Designing a minibinder for an HTH deoR-type domain-containing protein

The target is a bacterial HTH deoR-type domain-containing protein.

Target sequence: MTGTERRTKIVELIQNSEKPLSGTALAKQCDVSRQVIVQDIALIRASGYDIISTNRGYIIQEPLVRERVFKVNHTDEQLEEELYSIIDLGGTVVNVMVNHRVYGHMEAELRINSRRKVEAFMEDIRSGKSSPLKNITSNYHYHKVAADSEETLDLIEEALRQKHFLVS

Starting binder sequence: DNELAKFMLTFILGGENSAKTFRFFYNLAKRLADEFGGDPELQRVVRLVEEGDYESVRKAAFMLYNLARADPRMRRAFYRIKRELSQ

Predicted complex (target, then binder):
């Protein structure tokens, strides 16, 4: 097992545990010394994980995330504006979902949380010229939106309502 | 399969199916129908795309999504053809 593979395993073990995991427990499960585990924890922290050392072992402090599903309808030209309204207030667009009464449900994870990611997504959509399609005024879809608080989700909901994107 | 759904939703949410995007989807559907000759649902997908109106193309995207989800051979062909057309 490489050091990279071991550190991935350590993160998974800590994340999936109901209790803090001691350095001794991690060393045993990874078949290495406690010193190696201490070095691995330092490297994992340097890579961006918020690992807290407690007297009973290591935990990963995950940010509190609140989620809400919004049903929206707007023109295709307004899609970029919708996405900016969400992310500019601190939201993450987790997914997009479309339903069809006959053909079922389609869902894709997006995880858009920056203007750069909105622009990349819009570039995929805008890859061609306009076409003379009929009846382009209705495009009901859903987004799961994640934020750090219910207050942020309330601000996002109000913004979507004021722009007349929100459905009921 | 997130990449399959993302492709179809990007196509549906594009709203204005541009001539380039429309031609890409049509060529993909046509190649699949040719490879799976005799499949009436794939032939129906091609006909819906040929209608060219938004609702028909949206329906075609849902049908193709469901077919490719249900048949691993078709799903593998879908990704191969998509890659070839994207060169």
């Amino acid at each position: 097992m490489t050091g990279t593979e071991r550190r991935t395993k350590i993160v998974e073990l800590i994340q999936n545990s109901e209790k803090p995991l001691s350095g001794t427990a991690l060393a045993k499960q990874c078949d290495v010394s406690r010193q190696v585990i201490v070095q691995d924890i330092a490297l994992i922290r340097a890579s961006g994980y918020d690992i807290i050392s407690t007297n009973r072992g290591y935990i990963i402090q995950e940010p509190l995330v609140r989620e809400r599903v919004f049903k929206v309808n707007h023109t295709d030209e307004q899609l970029e504006e919708e996405l900016y309204s969400i992310i500019d207030l601190g939201g993450t667009v987790v997914n997009v979902m479309v339903n069809h009464r006959v053909y079922g449900h389609m869902e894709a994870e997006l995880r858009i949380n920056s203007r750069r990611k909105v622009e990349a997504f819009m570039e995929d959509i805008r890859s061609g010229k306009s076409s003379p399609l009929k009846n382009i005024t209705s495009n009901y879809h859903y987004h799961k939106v994640a934020a750090d608080s219910e207050e942020t989700l309330d601000l996002i909901e109000e913004a979507l309502r004021q722009k007349h994107f929100l459905v009921s | 399969d997130n990449e399959l759904a993302k492709f179809m939703l990007t196509f549906i949410l594009g709203g204005e199916n541009s001539a380039k995007t429309f031609r890409f989807f049509y060529n993909l559907a046509k190649r699949l129908a040719d490879e799976f000759g005799g499949d009436p649902e794939l032939q129906r997908v091609v006909r819906l795309v040929e209608e060219g109106d938004y609702e028909s193309v949206r329906k075609a995207a849902f049908m193709l999504y469901n077919l490719a989800r249900a048949d691993p051979r078709m799903r593998r062909a879908f990704y191969r053809i998509k890659r070839e057309l994207s060169q």

All structures and effects described here are computed rather than measured, and rest on how a structure prediction model rates the interface.

What does Asp53Glu, in a binder loop, do to the starting design? The candidate is expected to be a stronger binder and becomes the running best. The aspartate only grazes target Leu133, whereas the glutamate hydrogen-bonds to target Asn135, probably because its extra methylene gives the same charge more reach. Contacts around binder residues 16 and 17 also rearrange.

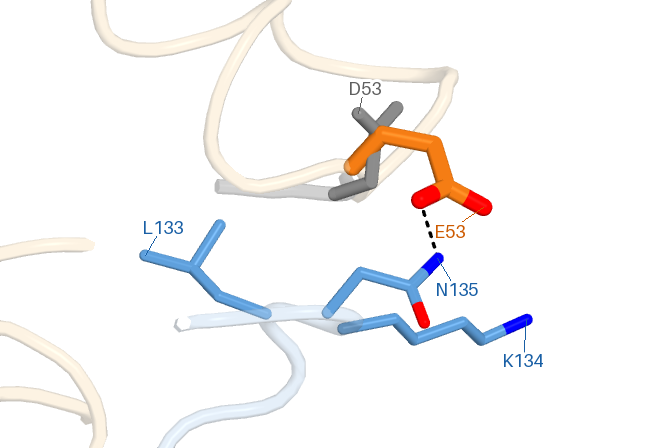
Asp53Glu is shown with the old side chain in gray, the new one in orange, and target Leu133, Lys134 and Asn135 in blue. In every panel, a dashed line is a polar contact in that particular model; the description keeps to bonds found in a majority of the models.

How does Ala5Tyr/Leu9Tyr/Leu13Tyr/Glu16Gln fare? It is predicted to be severely damaging. In the running best, the first helix sets Ala5 against target Ala108, Leu9 against a largely hydrophobic patch including Val96, Val98 and Met106, and Leu13 against His141. Binder Glu16 hydrogen-bonds to target Asp76 and Ser131. The candidate cannot be placed reliably, so crowding by the tyrosines is only a guess.

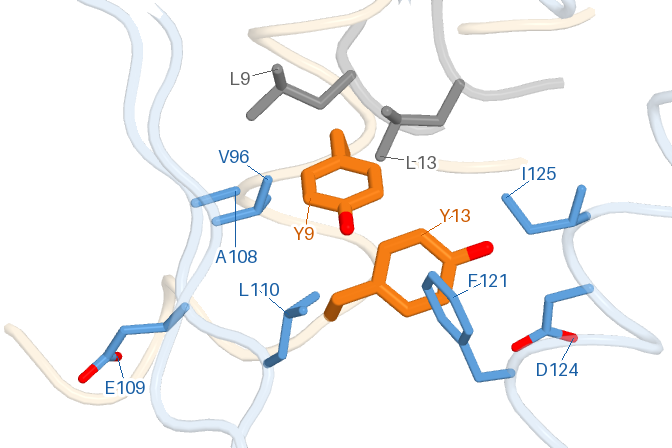
Leu9Tyr and Leu13Tyr appear with target Val96, Ala108, Phe121 and Ile125.

What follows from Ala5Phe/Thr10Met/Gly15Lys/Asn66Met? By the model, this candidate is far less likely to bind, and its position is uncertain. The changes enlarge Ala5, replace a threonine lying against target Asp124 and Ile125, put a charge in place of a flexible loop glycine, and remove an asparagine hydrogen-bonded to the backbone of target Tyr103. Any could be responsible.

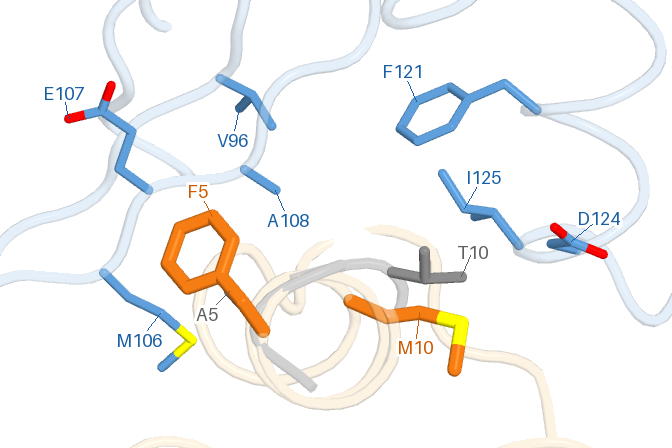
Ala5Phe and Thr10Met are overlaid on the earlier pose, near target Ala108, Asp124 and Ile125.

And Ala5Ile/Ala19Ser/Thr21His/Phe22Glu? A much weaker binder is expected, with no dependable structure of the complex. In the binder's second helix, Phe22 ordinarily rests on target Pro132 and Leu133. A carboxylate probably suits that nonpolar surface poorly, although the accompanying changes may share the blame.

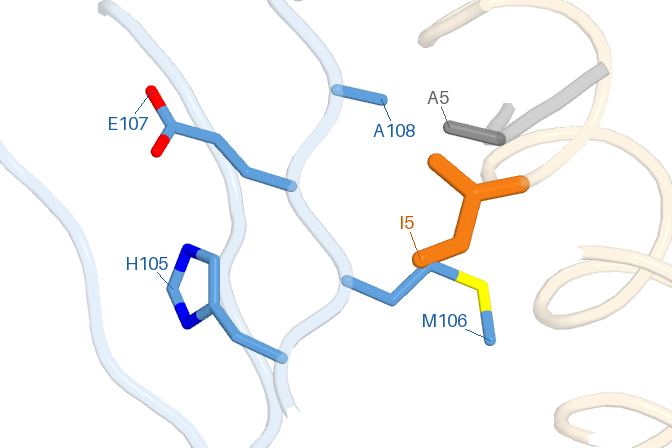
Ala5Ile is overlaid on the earlier pose, beside target Met106, Glu107 and Ala108.

What happens with Leu13Lys alone? The change is predicted to be highly damaging. Binder Leu13 lies against target His141, with hydrophobic side chains nearby. The model finds no convincing arrangement for the lysine candidate, plausibly because burying a charge there is costly.

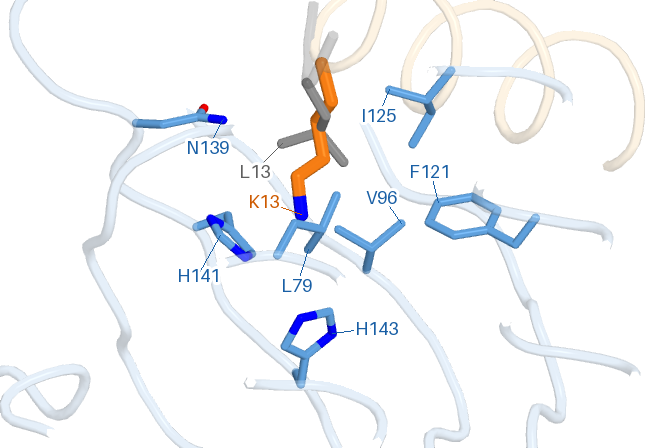
Leu13Lys is overlaid on the earlier pose, among target Leu79, Val96, Phe121 and His141.

How does Leu9Ile/Lys59Ala compare with the running best? It is expected to be a much stronger binder, and both changes are carried forward. Isoleucine meets the same target residues as leucine, and alanine, in the fourth helix, retains the lysine's contact with target Tyr103. Elsewhere, binder Thr10 gains target Phe121, and binder Glu16 no longer sits close to the like charge of target Glu77, though some hydrogen bonds disappear. These contacts do not clearly explain so large a gain, and neither change can claim it alone.

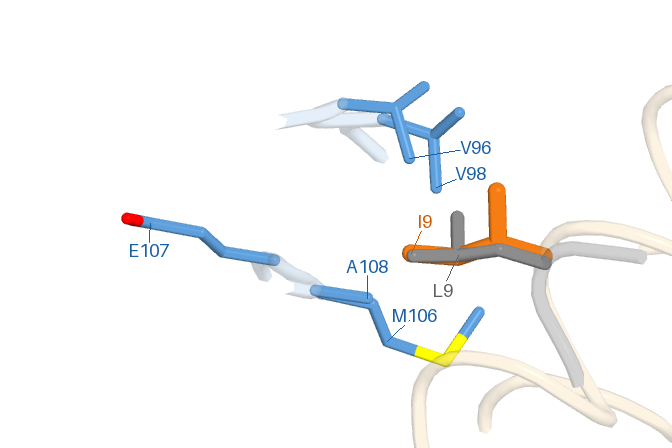
Leu9Ile is shown against target Val96, Val98, Met106 and Ala108.

What is the effect of Ile12Val/Asn17Leu/Glu55Ile/Ala59Pro? Binding becomes far less likely, by the model, which cannot settle on a placement. Isoleucine lacks the polar side chain of binder Glu55, a residue hydrogen-bonded to target Thr137, and proline may distort the helix facing target Tyr103. The individual effects remain unresolved.

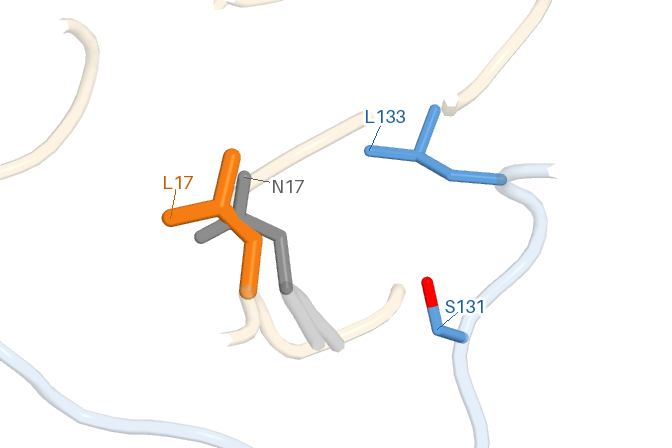
Asn17Leu is overlaid on the earlier pose, near target Ser131 and Leu133.

Where does Leu13Thr leave the design? It is expected to be a weaker binder. Threonine still touches target His141 and adds a backbone hydrogen bond to target Asn139, while binder Ser18 loses its packing against target Ser127. Together with the lysine result, this suggests that position 13 prefers leucine's nonpolar bulk.

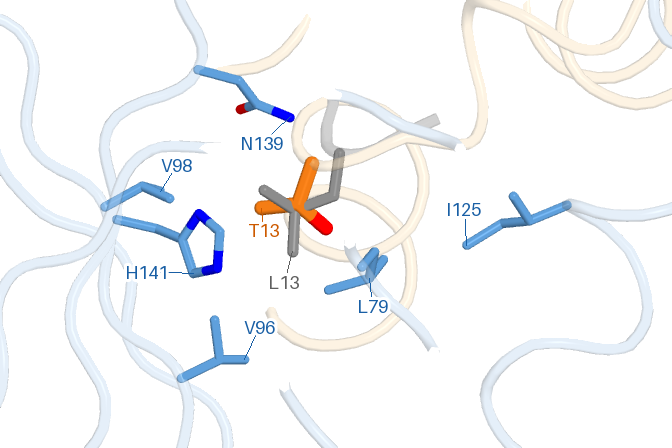
Leu13Thr appears with target Val96, Asn139 and His141.

What about Tyr65Glu, in the binder's fourth helix? The prediction is that it does serious damage. The tyrosine lies against target Met106, and aromatic rings generally pair well with methionine. Glutamate presumably cannot replace that packing, though its modelled complex is too uncertain to interpret.

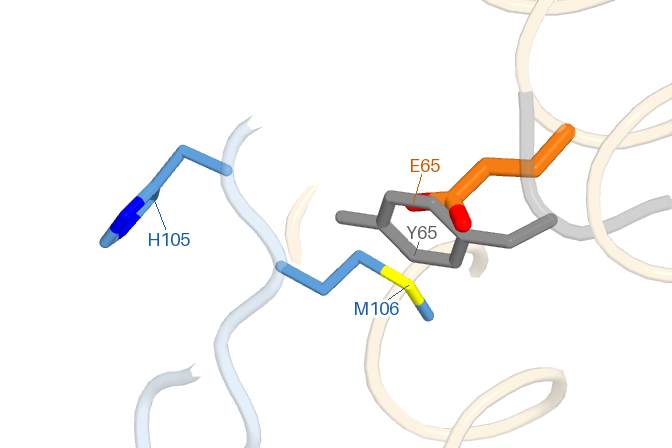
Tyr65Glu is shown beside target His105 and Met106.

How does the model treat the loop change Ser18Asn? It is predicted to be tolerated, with no clear gain, so the running best keeps serine. Serine nestles against target Ser127 and Gly128, whereas asparagine merely brushes Ser127, suggesting that this packing contributes little.

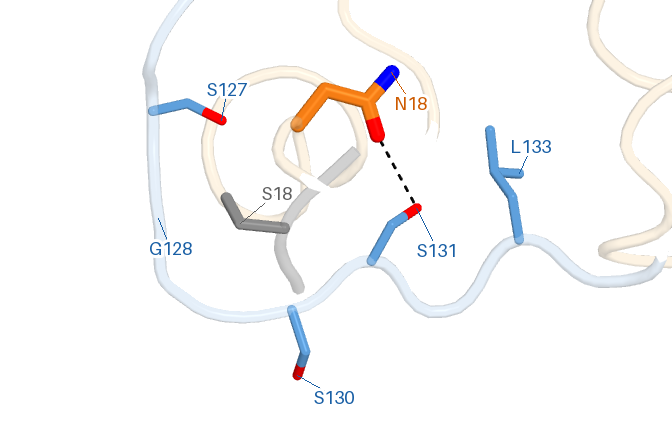
Ser18Asn appears with target Ser127, Gly128 and Ser131.

What comes of Ile9Val/Glu16Met/Gly52Glu/Glu55Asp? This candidate is more likely to bind, by the model, and becomes the running best. Binder Met16 reaches target Leu133 and makes a backbone hydrogen bond to Ser131. Binder Glu52 adds packing against target Pro132 while keeping glycine's backbone bond to Lys134. These gains may outweigh the losses, as the smaller Val9 retains only target Val96 and Ala108, and Asp55 gives up the bond to target Thr137.

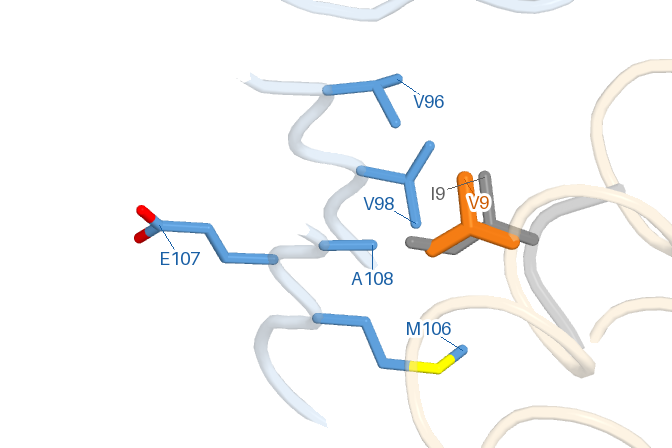
Ile9Val is shown against target Val96, Val98, Met106 and Ala108.

How does Lys6Tyr/Ser18Asn perform? It is expected to be a far weaker binder. Binder Lys6 rests on target Leu110, whereas tyrosine engages target Arg111, Ile112 and Lys117. The binder shifts, and its Asn2 and Ala5 lose target Glu109 and Ala108. Since Asn18 keeps serine's hydrogen bond to target Ser127 and is tolerated in an earlier candidate, tyrosine is the likelier cause, though it is not tested alone.

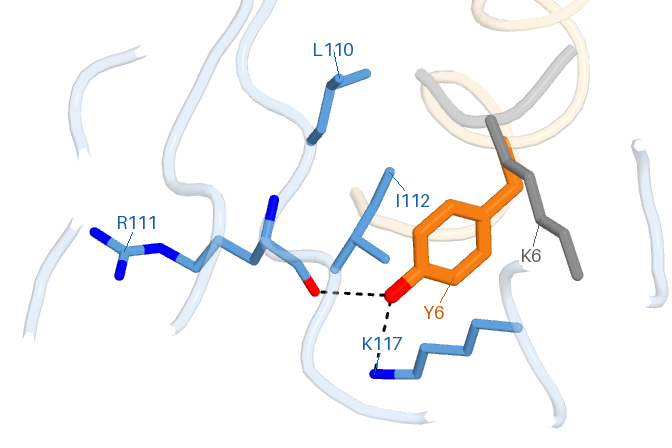
Lys6Tyr is shown near target Leu110, Arg111, Ile112 and Lys117, with the old binder overlaid on the new pose.

What does Asn17Ala do? By the model, it makes binding less likely. This loop asparagine hydrogen-bonds to target Asp76, pairs backbones with Ser131 and touches Ile136. Alanine makes only glancing contacts and the binder moves, so the amide may help hold the loop in place.

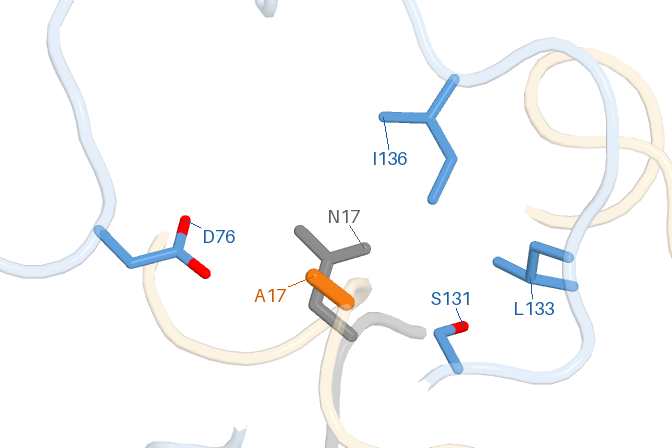
Asn17Ala appears with target Asp76, Ser131 and Ile136.

What results from Ala5Phe/Ile12Met/Glu52Asp/Ala59Tyr? The combination is predicted to be very damaging and yields no trustworthy complex. Aromatic rings replace the alanines facing target Ala108 and Tyr103, and the side chain against target Pro132 shortens. Every candidate that enlarges binder Ala5 fares badly, suggesting limited room, but each carries other changes too.

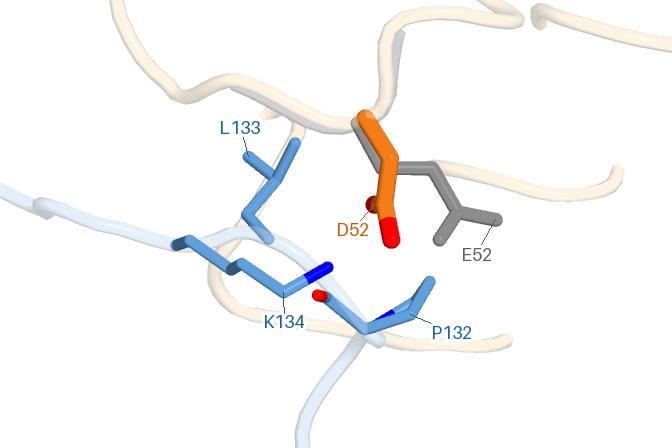
Glu52Asp is overlaid on the earlier pose, beside target Pro132, Leu133 and Lys134.

And Lys6Ile/Gly14Lys/Phe22Ala/Arg44Ala? A much weaker binder is expected, and its placement is unresolved. Binder Arg44 has no consistent target partner. Likelier causes are losing the Phe22 ring from target Ser131, Pro132 and Leu133, replacing the loop glycine, or disturbing the contact with target Leu110.

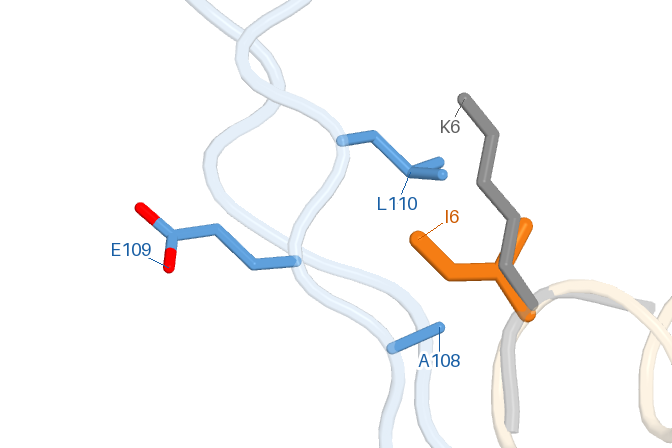
Lys6Ile is overlaid on the earlier pose, near target Ala108, Glu109 and Leu110.

How does Glu52Ala/Tyr54Ser turn out? It is about as likely to bind as the running best, by the model, and is not adopted. Binder Ala52 loses target Pro132 but keeps the backbone bond to Lys134. Serine trades the tyrosine's contacts with target Lys134, Ile136 and Asn139 for hydrogen bonds and packing with Asn135 and Thr137, apparently an even exchange.

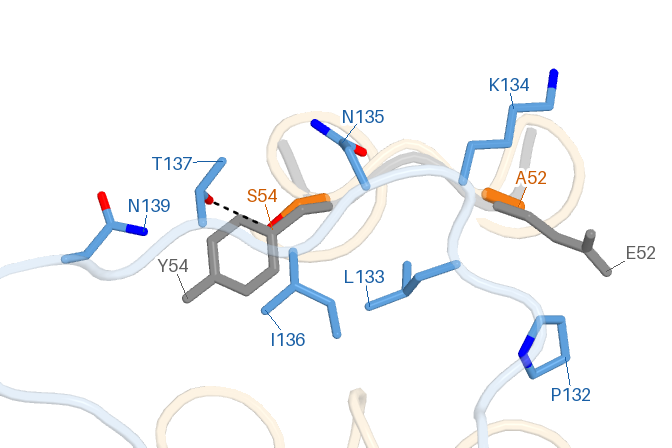
Glu52Ala and Tyr54Ser appear with target Pro132, Lys134, Asn135, Thr137 and Asn139.

The best design overall carries Leu9Val/Glu16Met/Gly52Glu/Asp53Glu/Glu55Asp/Lys59Ala and is expected to be a much stronger binder than the start.

Final binder sequence: DNELAKFMVTFILGGMNSAKTFRFFYNLAKRLADEFGGDPELQRVVRLVEEEEYDSVRAAAFMLYNLARADPRMRRAFYRIKRELSQ

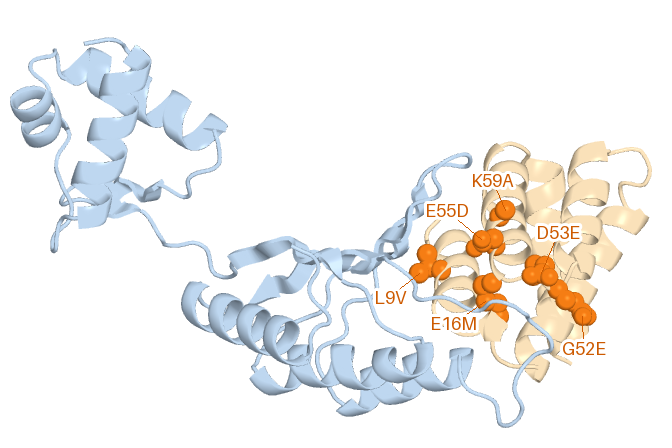
The final complex shows the target in pale blue and the binder in pale orange, with side chains that differ from the start as orange spheres.

The predictions favor a first helix with modest nonpolar side chains against the target's strands: alanine at 5 on Ala108, valine or isoleucine at 9 on Val96, and leucine at 13 on His141. They also favor aromatic packing, most directly binder Tyr65 on target Met106 and more tentatively binder Phe22 on target Pro132 and Leu133. Binder Phe62 contacts target Val98, Tyr103 and Met106 but is never varied. In the binder's loops, they favor polar groups that reach a partner, with Asn17 bonding to target Asp76 and Glu53 to target Asn135, while positions 18, 52 and 54 allow some variation.

The predictions argue against lysine or threonine at binder position 13, alanine at 17 and glutamate at 65. On the weaker evidence of combined changes, they also discourage bulky residues at 5, replacing Lys6 or Phe22, and proline at 59.